# Designing a minibinder for a PAS domain-containing protein

The binder covers a largely nonpolar surface of strands, helices and loops on a PAS domain-containing protein from Pyruvatibacter mobilis. All structures and binding changes here are computed, and none is confirmed by measurement.

Target: MPRPDMFFRRTKKTPDAPSAQPAEDDTPVYGNMRAAVEHHEAATHPDGRFLVDYHNRMLAEQGGIRRTDLPCRALSPIMPNLFMMAPVTPAAEDWEIRIVGQEIITRLGIDATGHRISEFLTPDQTAHHATIYRDVAAGRRLSITTGRIEGLDRDYVTVEFVHVPLLGPDGQSKWMMGGVFFGDLIRTLI

Starting binder: MKIYKVKSKDFNKEFEKAKKQIEKDFKKSLSKEEIEKAILKANANLLADFIGFIFSGIPASYFNKQ

The predicted pose of the binder on its target:
Amino acid sequence: MPRPDMFFRRTKKTPDAPSAQPAEDDTPVYGNMRAAVEHHEAATHPDGRFLVDYHNRMLAEQGGIRRTDLPCRALSPIMPNLFMMAPVTPAAEDWEIRIVGQEIITRLGIDATGHRISEFLTPDQTAHHATIYRDVAAGRRLSITTGRIEGLDRDYVTVEFVHVPLLGPDGQSKWMMGGVFFGDLIRTLI
Amino acid sequence: MKIYKVKSKDFNKEFEKAKKQIEKDFKKSLSKEEIEKAILKANANLLADFIGFIFSGIPASYFNKQ
Repeated sequence: MPRPDMFFRRTKKTPDAPSAQPAEDDTPVYGNMRAAVEHHEAATHPDGRFLVDYHNRMLAEQGGIRRTDLPCRALSPIMPNLFMMAPVTPAAEDWEIRIVGQEIITRLGIDATGHRISEFLTPDQTAHHATIYRDVAAGRRLSITTGRIEGLDRDYVTVEFVHVPLLGPDGQSKWMMGGVFFGDLIRTLI
Repeated sequence: MKIYKVKSKDFNKEFEKAKKQIEKDFKKSLSKEEIEKAILKANANLLADFIGFIFSGIPASYFNKQ
């Protein structure tokens, strides 16, 4: 397991003692990540649109994107924002993070490549996230969602997520490829 | 809950703030091992949320609130 010493937590209260008297700025740190629960019919970020178009073209030409197609020239401009997920077993109850693009590593602060989501998540959390990945990998739908990261000064960044089916290296495994596309910093000073 | 910028410079700044806060909250000097354990637990929870958000769009703790 990677050492997460590049991350830390602010909770409503530290473990035991009330050490300060803030008004009520105890909101857990992850509360500034607005979950991407809003599904869209179309991508709006230019790189998200590109990934959707690539997916649609590969679906028409060859039945979908194949792991063995990658890396490829067509996706080279957005590869830093892409990642792949592979099921650990055929039941796909756990997933391995594969081939994480450099922009994602930079934003996350660690390179999670090669780790399973269950190394970071509780069993219940793992099950919920695995369902998300299974649904995309099964080809039931292309997923386009939007979340946001909110800063301390009410600045925020919109993040567009595009998840597409990916055929694994053996031609049978159902993987998922995702794109994480960060919008411009929005300042709410006015 | 607040979100910090994910750039490495902002991350390091927030790391040092948490370390100072942990030592203040315990109201005494702590062993290196005790500090590392407290940081690891706090970072593990935060890391779980970022992992979920980055790879699913959904912070891991989102599902805790059904």

The binder has 66 residues and three helices. Each design is compared with its parent, the best so far. Residues belong to the binder unless assigned to the target.

## Design 1

Q: L46->Y and I51->G alter helix 2, where L46 has no steady contact and I51 rests on target L108 and F120. Is predicted binding tighter or looser?

A: Much looser, with no reliable pose. Glycine removes a nonpolar side chain and tends to weaken helices, though tyrosine may share the blame.

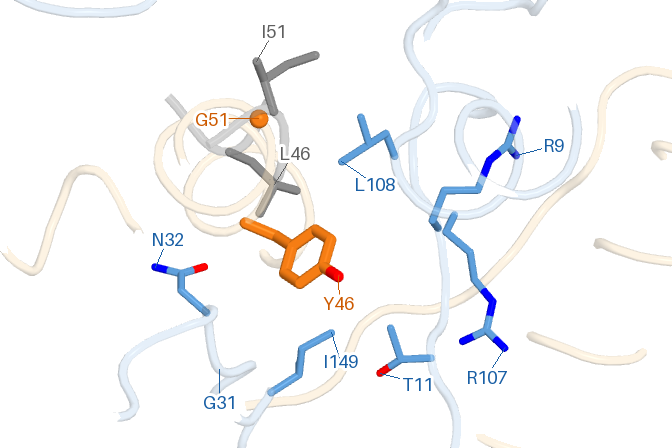
L46->Y and I51->G near target G31, N32 and L108, with old side chains gray, new ones orange and target residues blue. Dashes in these pictures mark polar contacts in a single prediction; the discussion ignores those that don't recur across predictions.

## Design 2

Q: Loop residue I3 grazes target Y30, and E14 in helix 1 has no lasting contact. Do I3->Q and E14->M impair predicted binding?

A: Yes, severely, and the binder finds no convincing placement. Such sparse original contacts do not explain the loss.

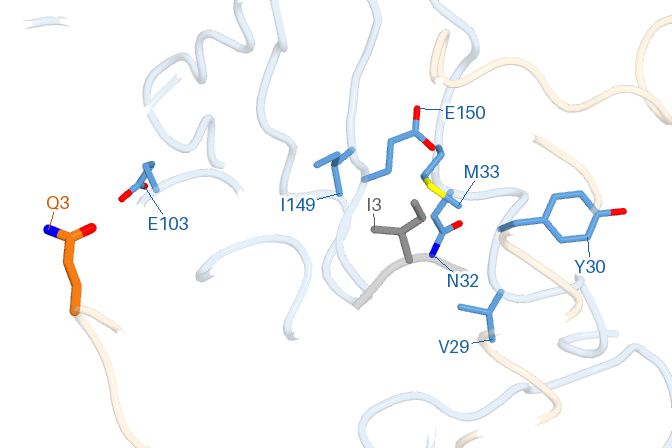
I3->Q overlaid on the parent's pose, near target V29 and Y30.

## Design 3

Q: In helix 2, L47 lies against target I110 and F120, while A48 brushes target F120 and L121. Should L47->F with A48->Y be avoided?

A: Yes, predicted binding drops sharply and the pose is uncertain. Two adjacent aromatic rings may crowd this patch.

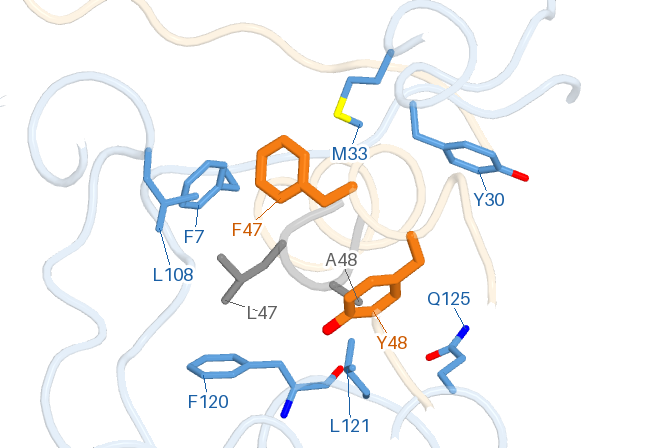
L47->F and A48->Y overlaid on the parent's pose, near target F120 and L121.

## Design 4

Q: I3 skims target Y30, A42 has no steady partner, and L47 meets target I110 and F120. F55, in helix 2, nestles among target F83, I97, V100, L108 and A112. Do I3->K, A42->G, L47->M and F55->Y tighten or loosen the modelled binding?

A: They loosen it greatly, leaving no trustworthy pose. Burying a hydroxyl in that greasy pocket could be costly, but no substitution is isolated.

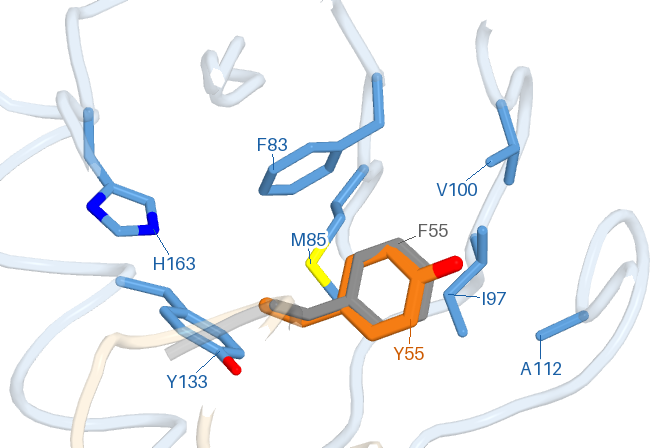
F55->Y with target F83, M85, I97 and V100.

## Design 5

Q: F26 in helix 1 makes no stable contact, whereas F55 fills the nonpolar pocket and hydrogen-bonds through its backbone to target H163. Is predicted binding impaired by F26->H and F55->H?

A: Yes, heavily, and no dependable complex emerges. Histidine is smaller and more polar than phenylalanine, so it probably suits the pocket poorly, although H26 may also contribute.

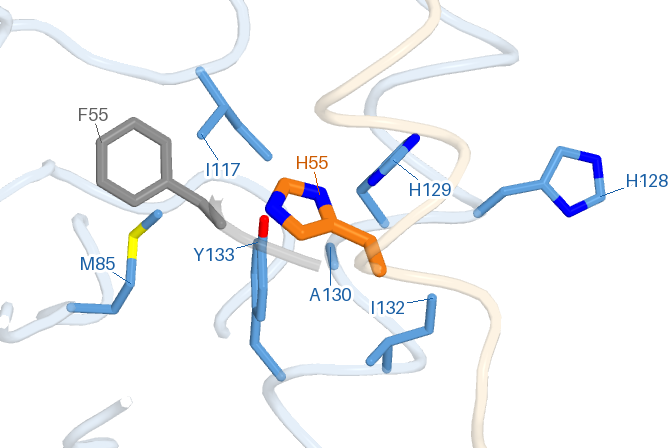
F55->H overlaid on the parent's pose, near target M85, H129 and Y133.

## Design 6

Q: Neither E14 nor F26, both in helix 1, touches the target steadily. Should E14->L with F26->L be avoided?

A: No, the pair boosts predicted binding, and this design becomes the parent. The pose shifts and L14 meets target N32, while L26 still has no steady partner. Y4 gains target F120, and V6 gains target G109 and I110. Replacing a charge with leucine may let helix 1 settle closer, but either substitution could be responsible.

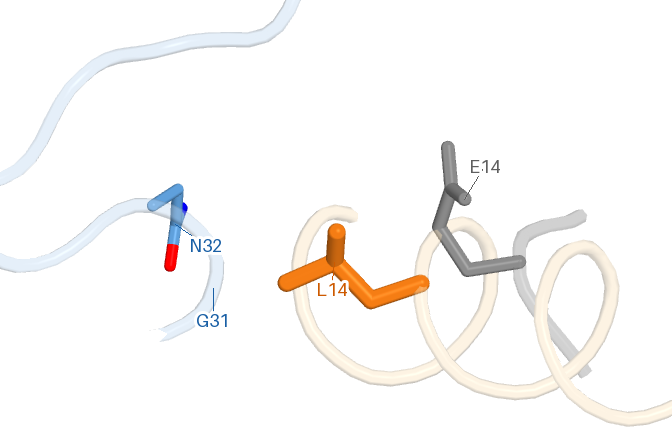
E14->L near target G31 and N32, with the old binder overlaid on the new pose.

## Design 7

Q: S8 lightly touches target R107 to G109, and A44 grazes target F120. I51 sits on target L108 and F120, and A60 in helix 3 on target Q125. With S8->R, A44->Q, I51->E and A60->L, is binding expected to be tighter or looser?

A: Far looser, with no credible pose. One plausible cause is glutamate's charge against a nonpolar patch.

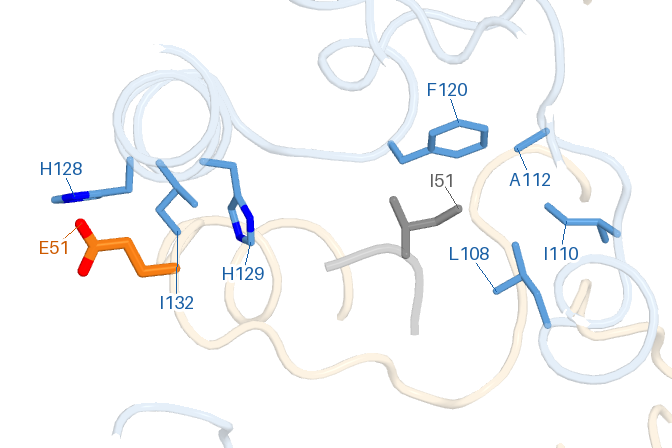
I51->E overlaid on the parent's pose, near target L108, I110 and F120.

## Design 8

Q: A38 in helix 2 has no regular contact, and Y62 in helix 3 covers target Y30, A35 and V37. Do A38->I and Y62->N impair computed binding?

A: Yes, greatly. I38 finds no partner, and N62 only brushes target A35. The shifted pose brings helix 1 onto target Y30 and L152, but Y4 leaves target F120, K7 leaves target G109, and G57 loses its backbone hydrogen bond to target A36. Losing the ring may matter in this setting without being a general rule.

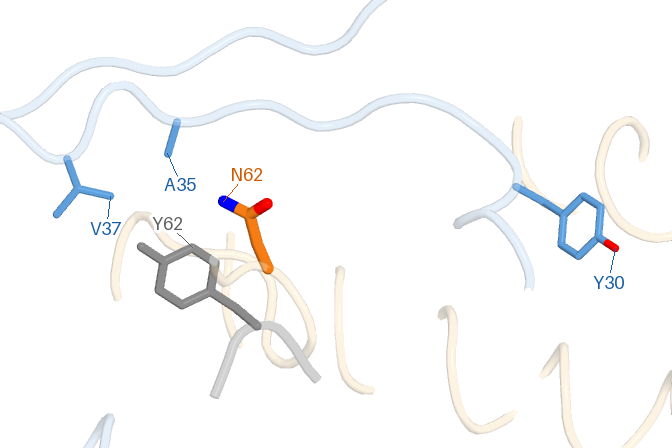
Y62->N with target Y30, A35 and V37.

## Design 9

Q: L47 contacts target I110 and F120, I54 target L108, and A60 target Q125. S56 hydrogen-bonds to target H129 and Y133. Should the combination L47->F, I54->F, S56->D and A60->L be avoided?

A: Yes, predicted binding falls steeply and the placement is unresolved. Aspartate may fit poorly where serine's small hydroxyl sits. L47->F and A60->L also appear in earlier large losses, so the cause is ambiguous.

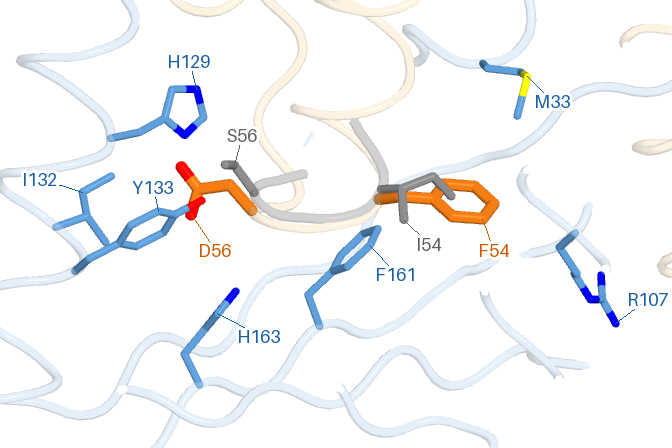
I54->F and S56->D with target R107, H129 and Y133.

## Design 10

Q: V6 touches target G109 and I110, and K7 pairs its backbone with target G109. F53 lies on target M33, G147, I149, V159 and F161, and F55 occupies its pocket. Do V6->L, K7->I, F53->K and F55->Y make predicted binding tighter or looser?

A: Much looser, and no pose is well supported. Both phenylalanines give way to more polar residues, which probably disfavors burial.

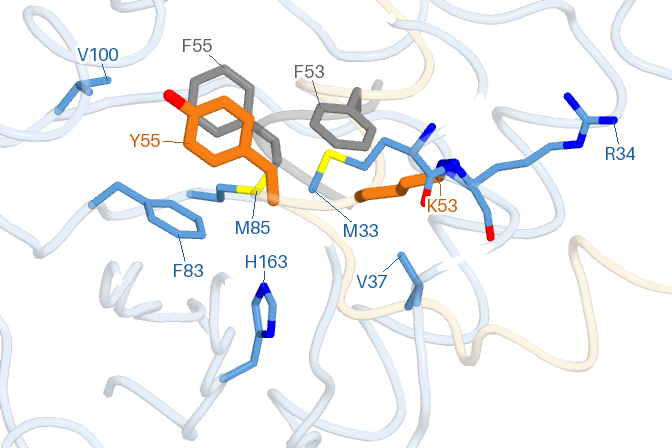
F55->Y and F53->K with target M33, F83, M85 and V100.

## Design 11

Q: D10 hydrogen-bonds to target N32, which L14 also touches. A44 skims target F120, and Y62 covers target Y30, A35 and V37. Is modelled binding impaired by D10->L, L14->F, A44->S and Y62->N?

A: Yes, by a wide margin. L10 reaches target I149, F14 meets target G31, and N62 hydrogen-bonds to target T27, while S44 has no steady contact. V6 and K7 lose their packing on the target's G109–I110 loop, which may outweigh the new contacts.

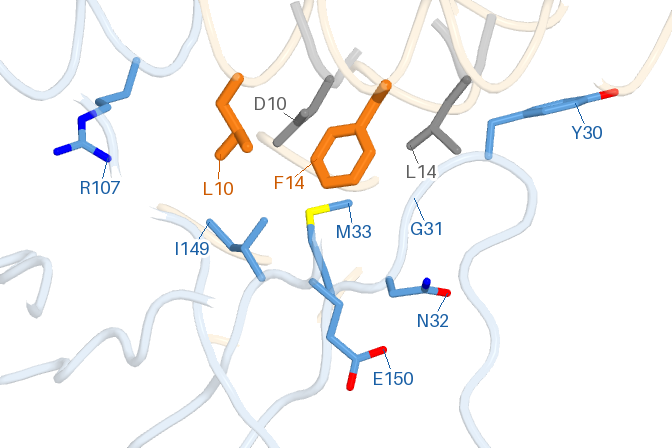
L14->F and D10->L with target G31, N32 and I149.

## Design 12

Q: D49 grazes target Y30 and M33, and F50 rests on target M33 and L108. Y62 covers target Y30, A35 and V37, and F63 meets target H128 and H129. Should D49->I, F50->V, Y62->W and F63->H together be avoided?

A: Yes, expected binding is much weaker, with no settled pose. Valine may be too short to bridge the surfaces F50 touches, among other possible causes.

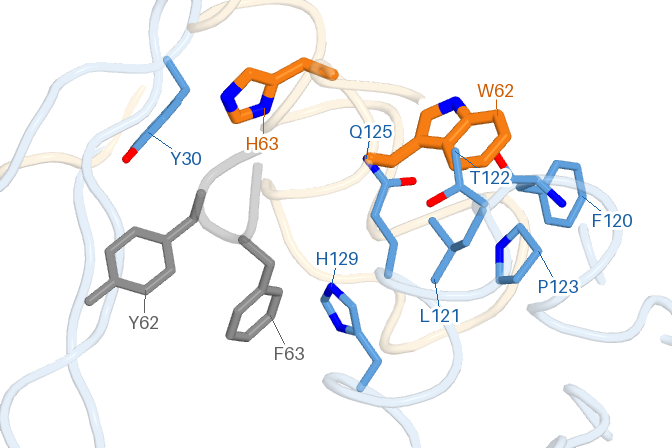
Y62->W and F63->H overlaid on the parent's pose, near target Y30, Q125 and H129.

## Design 13

Q: Y4 touches target F120, V6 target G109 and I110, and F50 target M33 and L108. D10 hydrogen-bonds to target N32. After Y4->F, V6->I, D10->F and F50->Y, is predicted binding tighter or looser?

A: Looser. F4 adds target H115, F10 lies along target I149 to G151, and Y50 hydrogen-bonds to the backbone of target R107. However, position 50 loses target M33, positions 6 and 7 stop packing on target G109, and L47 leaves target I110. The gains apparently do not cover these losses.

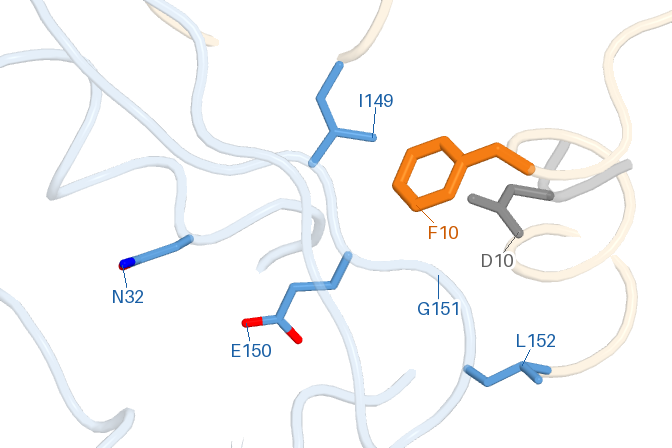
D10->F with target N32, I149, E150 and G151.

## Design 14

Q: I51 sits against target L108 and F120, and Y62 against target Y30, A35 and V37. Do I51->L and Y62->W impair predicted binding?

A: Yes, drastically. The pose moves, L51 has no steady contact, and W62 barely reaches target V37. V6 and L47 lose target I110, and L14 loses target N32. Shape may matter as well as nonpolar character at 51, though tryptophan's bulk could also displace the binder.

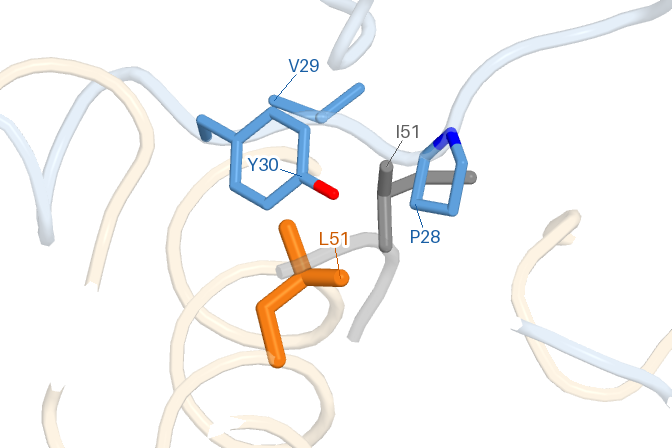
I51->L near target P28, V29 and Y30, with the old binder overlaid on the new pose.

## Design 15

Q: D10 hydrogen-bonds to target N32, and Q21 has no steady partner. I54 touches target L108, and Y62 covers target Y30, A35 and V37. Should the combination D10->L, Q21->N, I54->Y and Y62->N be avoided?

A: No, predicted binding improves, making this the new parent. Y54 lies against target R107, L108 and F182 and hydrogen-bonds to the backbone of target R107. L10 meets target L152, and N62 hydrogen-bonds to the backbone of target A35.

In the shifted pose, A18, N21 and I22 gather on target Y30, and L14 trades target N32 for M33. The backbone hydrogen bonds of F55 and G57 disappear. Tyrosine's reach and polar tip plausibly help, but its effect is not isolated. D10->L and Y62->N both appear in earlier losses, so context seems to matter.

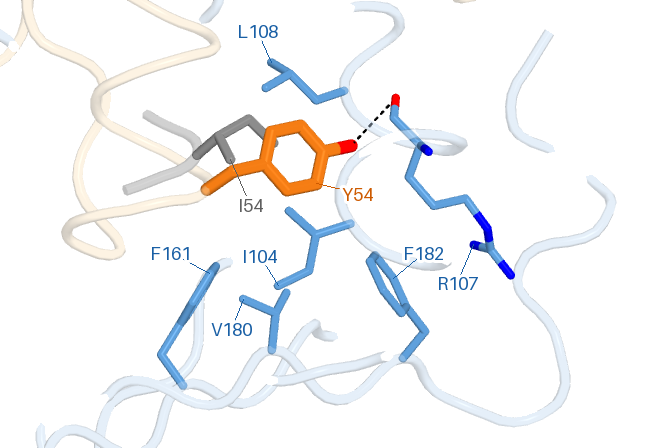
I54->Y with target I104, R107, L108 and F182.

## Design 16

Q: A18 and A42 touch target Y30. L46 lies on target G31 and N32, pairing its backbone with the former, and N62 hydrogen-bonds to target A35. Do A18->L, A42->I, L46->N and N62->D tighten or loosen computed binding?

A: They loosen it greatly, and the pose is unreliable. Larger side chains may crowd target Y30, while asparagine gives up leucine's nonpolar surface.

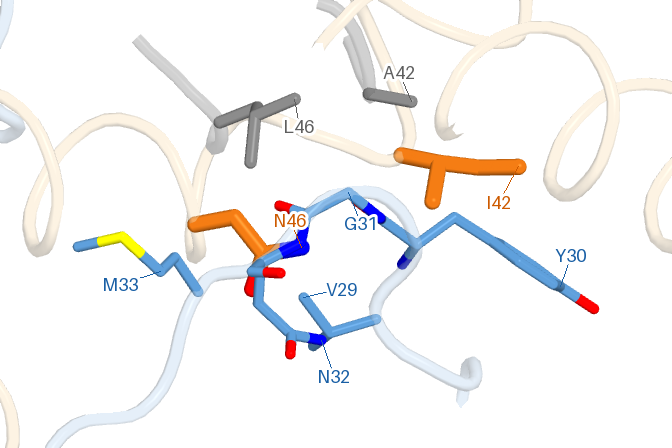
L46->N and A42->I overlaid on the parent's pose, near target Y30, G31 and N32.

## Design 17

Q: N21 rests on target Y30, and N62 hydrogen-bonds to the backbone of target A35. A38 and N43 in helix 2 lack steady contacts. Is predicted binding impaired by N21->Q, A38->I, N43->R and N62->D?

A: Not at all; it is enhanced, and these substitutions are kept. Q21 stays on target Y30, I38 grazes it, D62 brushes target A35, and R43 has no steady partner. I51 and A60 gain target L121, while A18 and L26 leave target Y30 and L47 leaves target I110. These contacts do not clearly explain the gain.

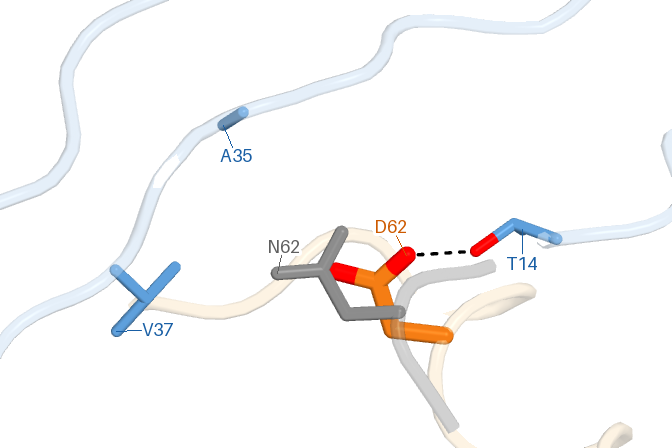
N62->D with target T14, A35 and V37.

## What this target wants

Design 17 is the best overall, with a confidently modelled interface and far better predicted binding than the start. It carries D10->L, E14->L, F26->L, A38->I, N43->R, I54->Y and Y62->D, with position 21 back to glutamine.

Final binder: MKIYKVKSKLFNKLFEKAKKQIEKDLKKSLSKEEIEKIILKARANLLADFIGFYFSGIPASDFNKQ

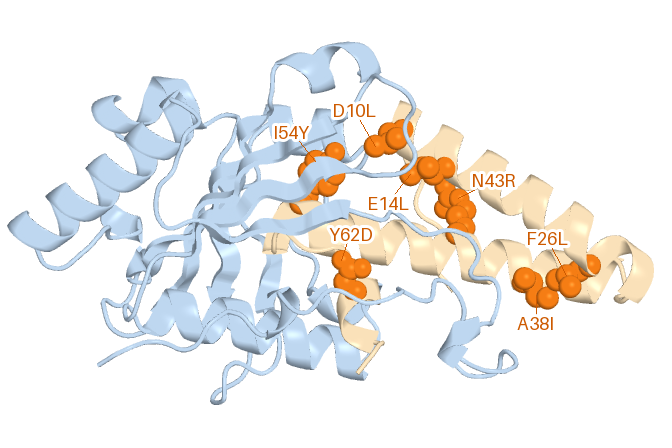
The final complex, with the target pale blue, the binder pale orange and side chains that differ from the start as orange spheres.

The predictions favor a nonpolar core on helix 2: F55 in the pocket around target F83, I97 and V100, F53 on the target's strands, F50 between target M33 and L108, and L47 and I51 on target F120. Beside it, they favor tyrosine at 54 and a small hydrogen-bonding serine at 56, facing target H129 and Y133.

Around the core, the favored design has leucines at 10, 14 and 46, a small A42 against target Y30, and V6 and K7 along the target's G109–I110 loop. Position 62 can do without a ring in some settings.

The predictions argue against added polarity at 53 or 55, replacing I51, and extra bulk at 47. Because every design combines substitutions, these single-position preferences remain inferences.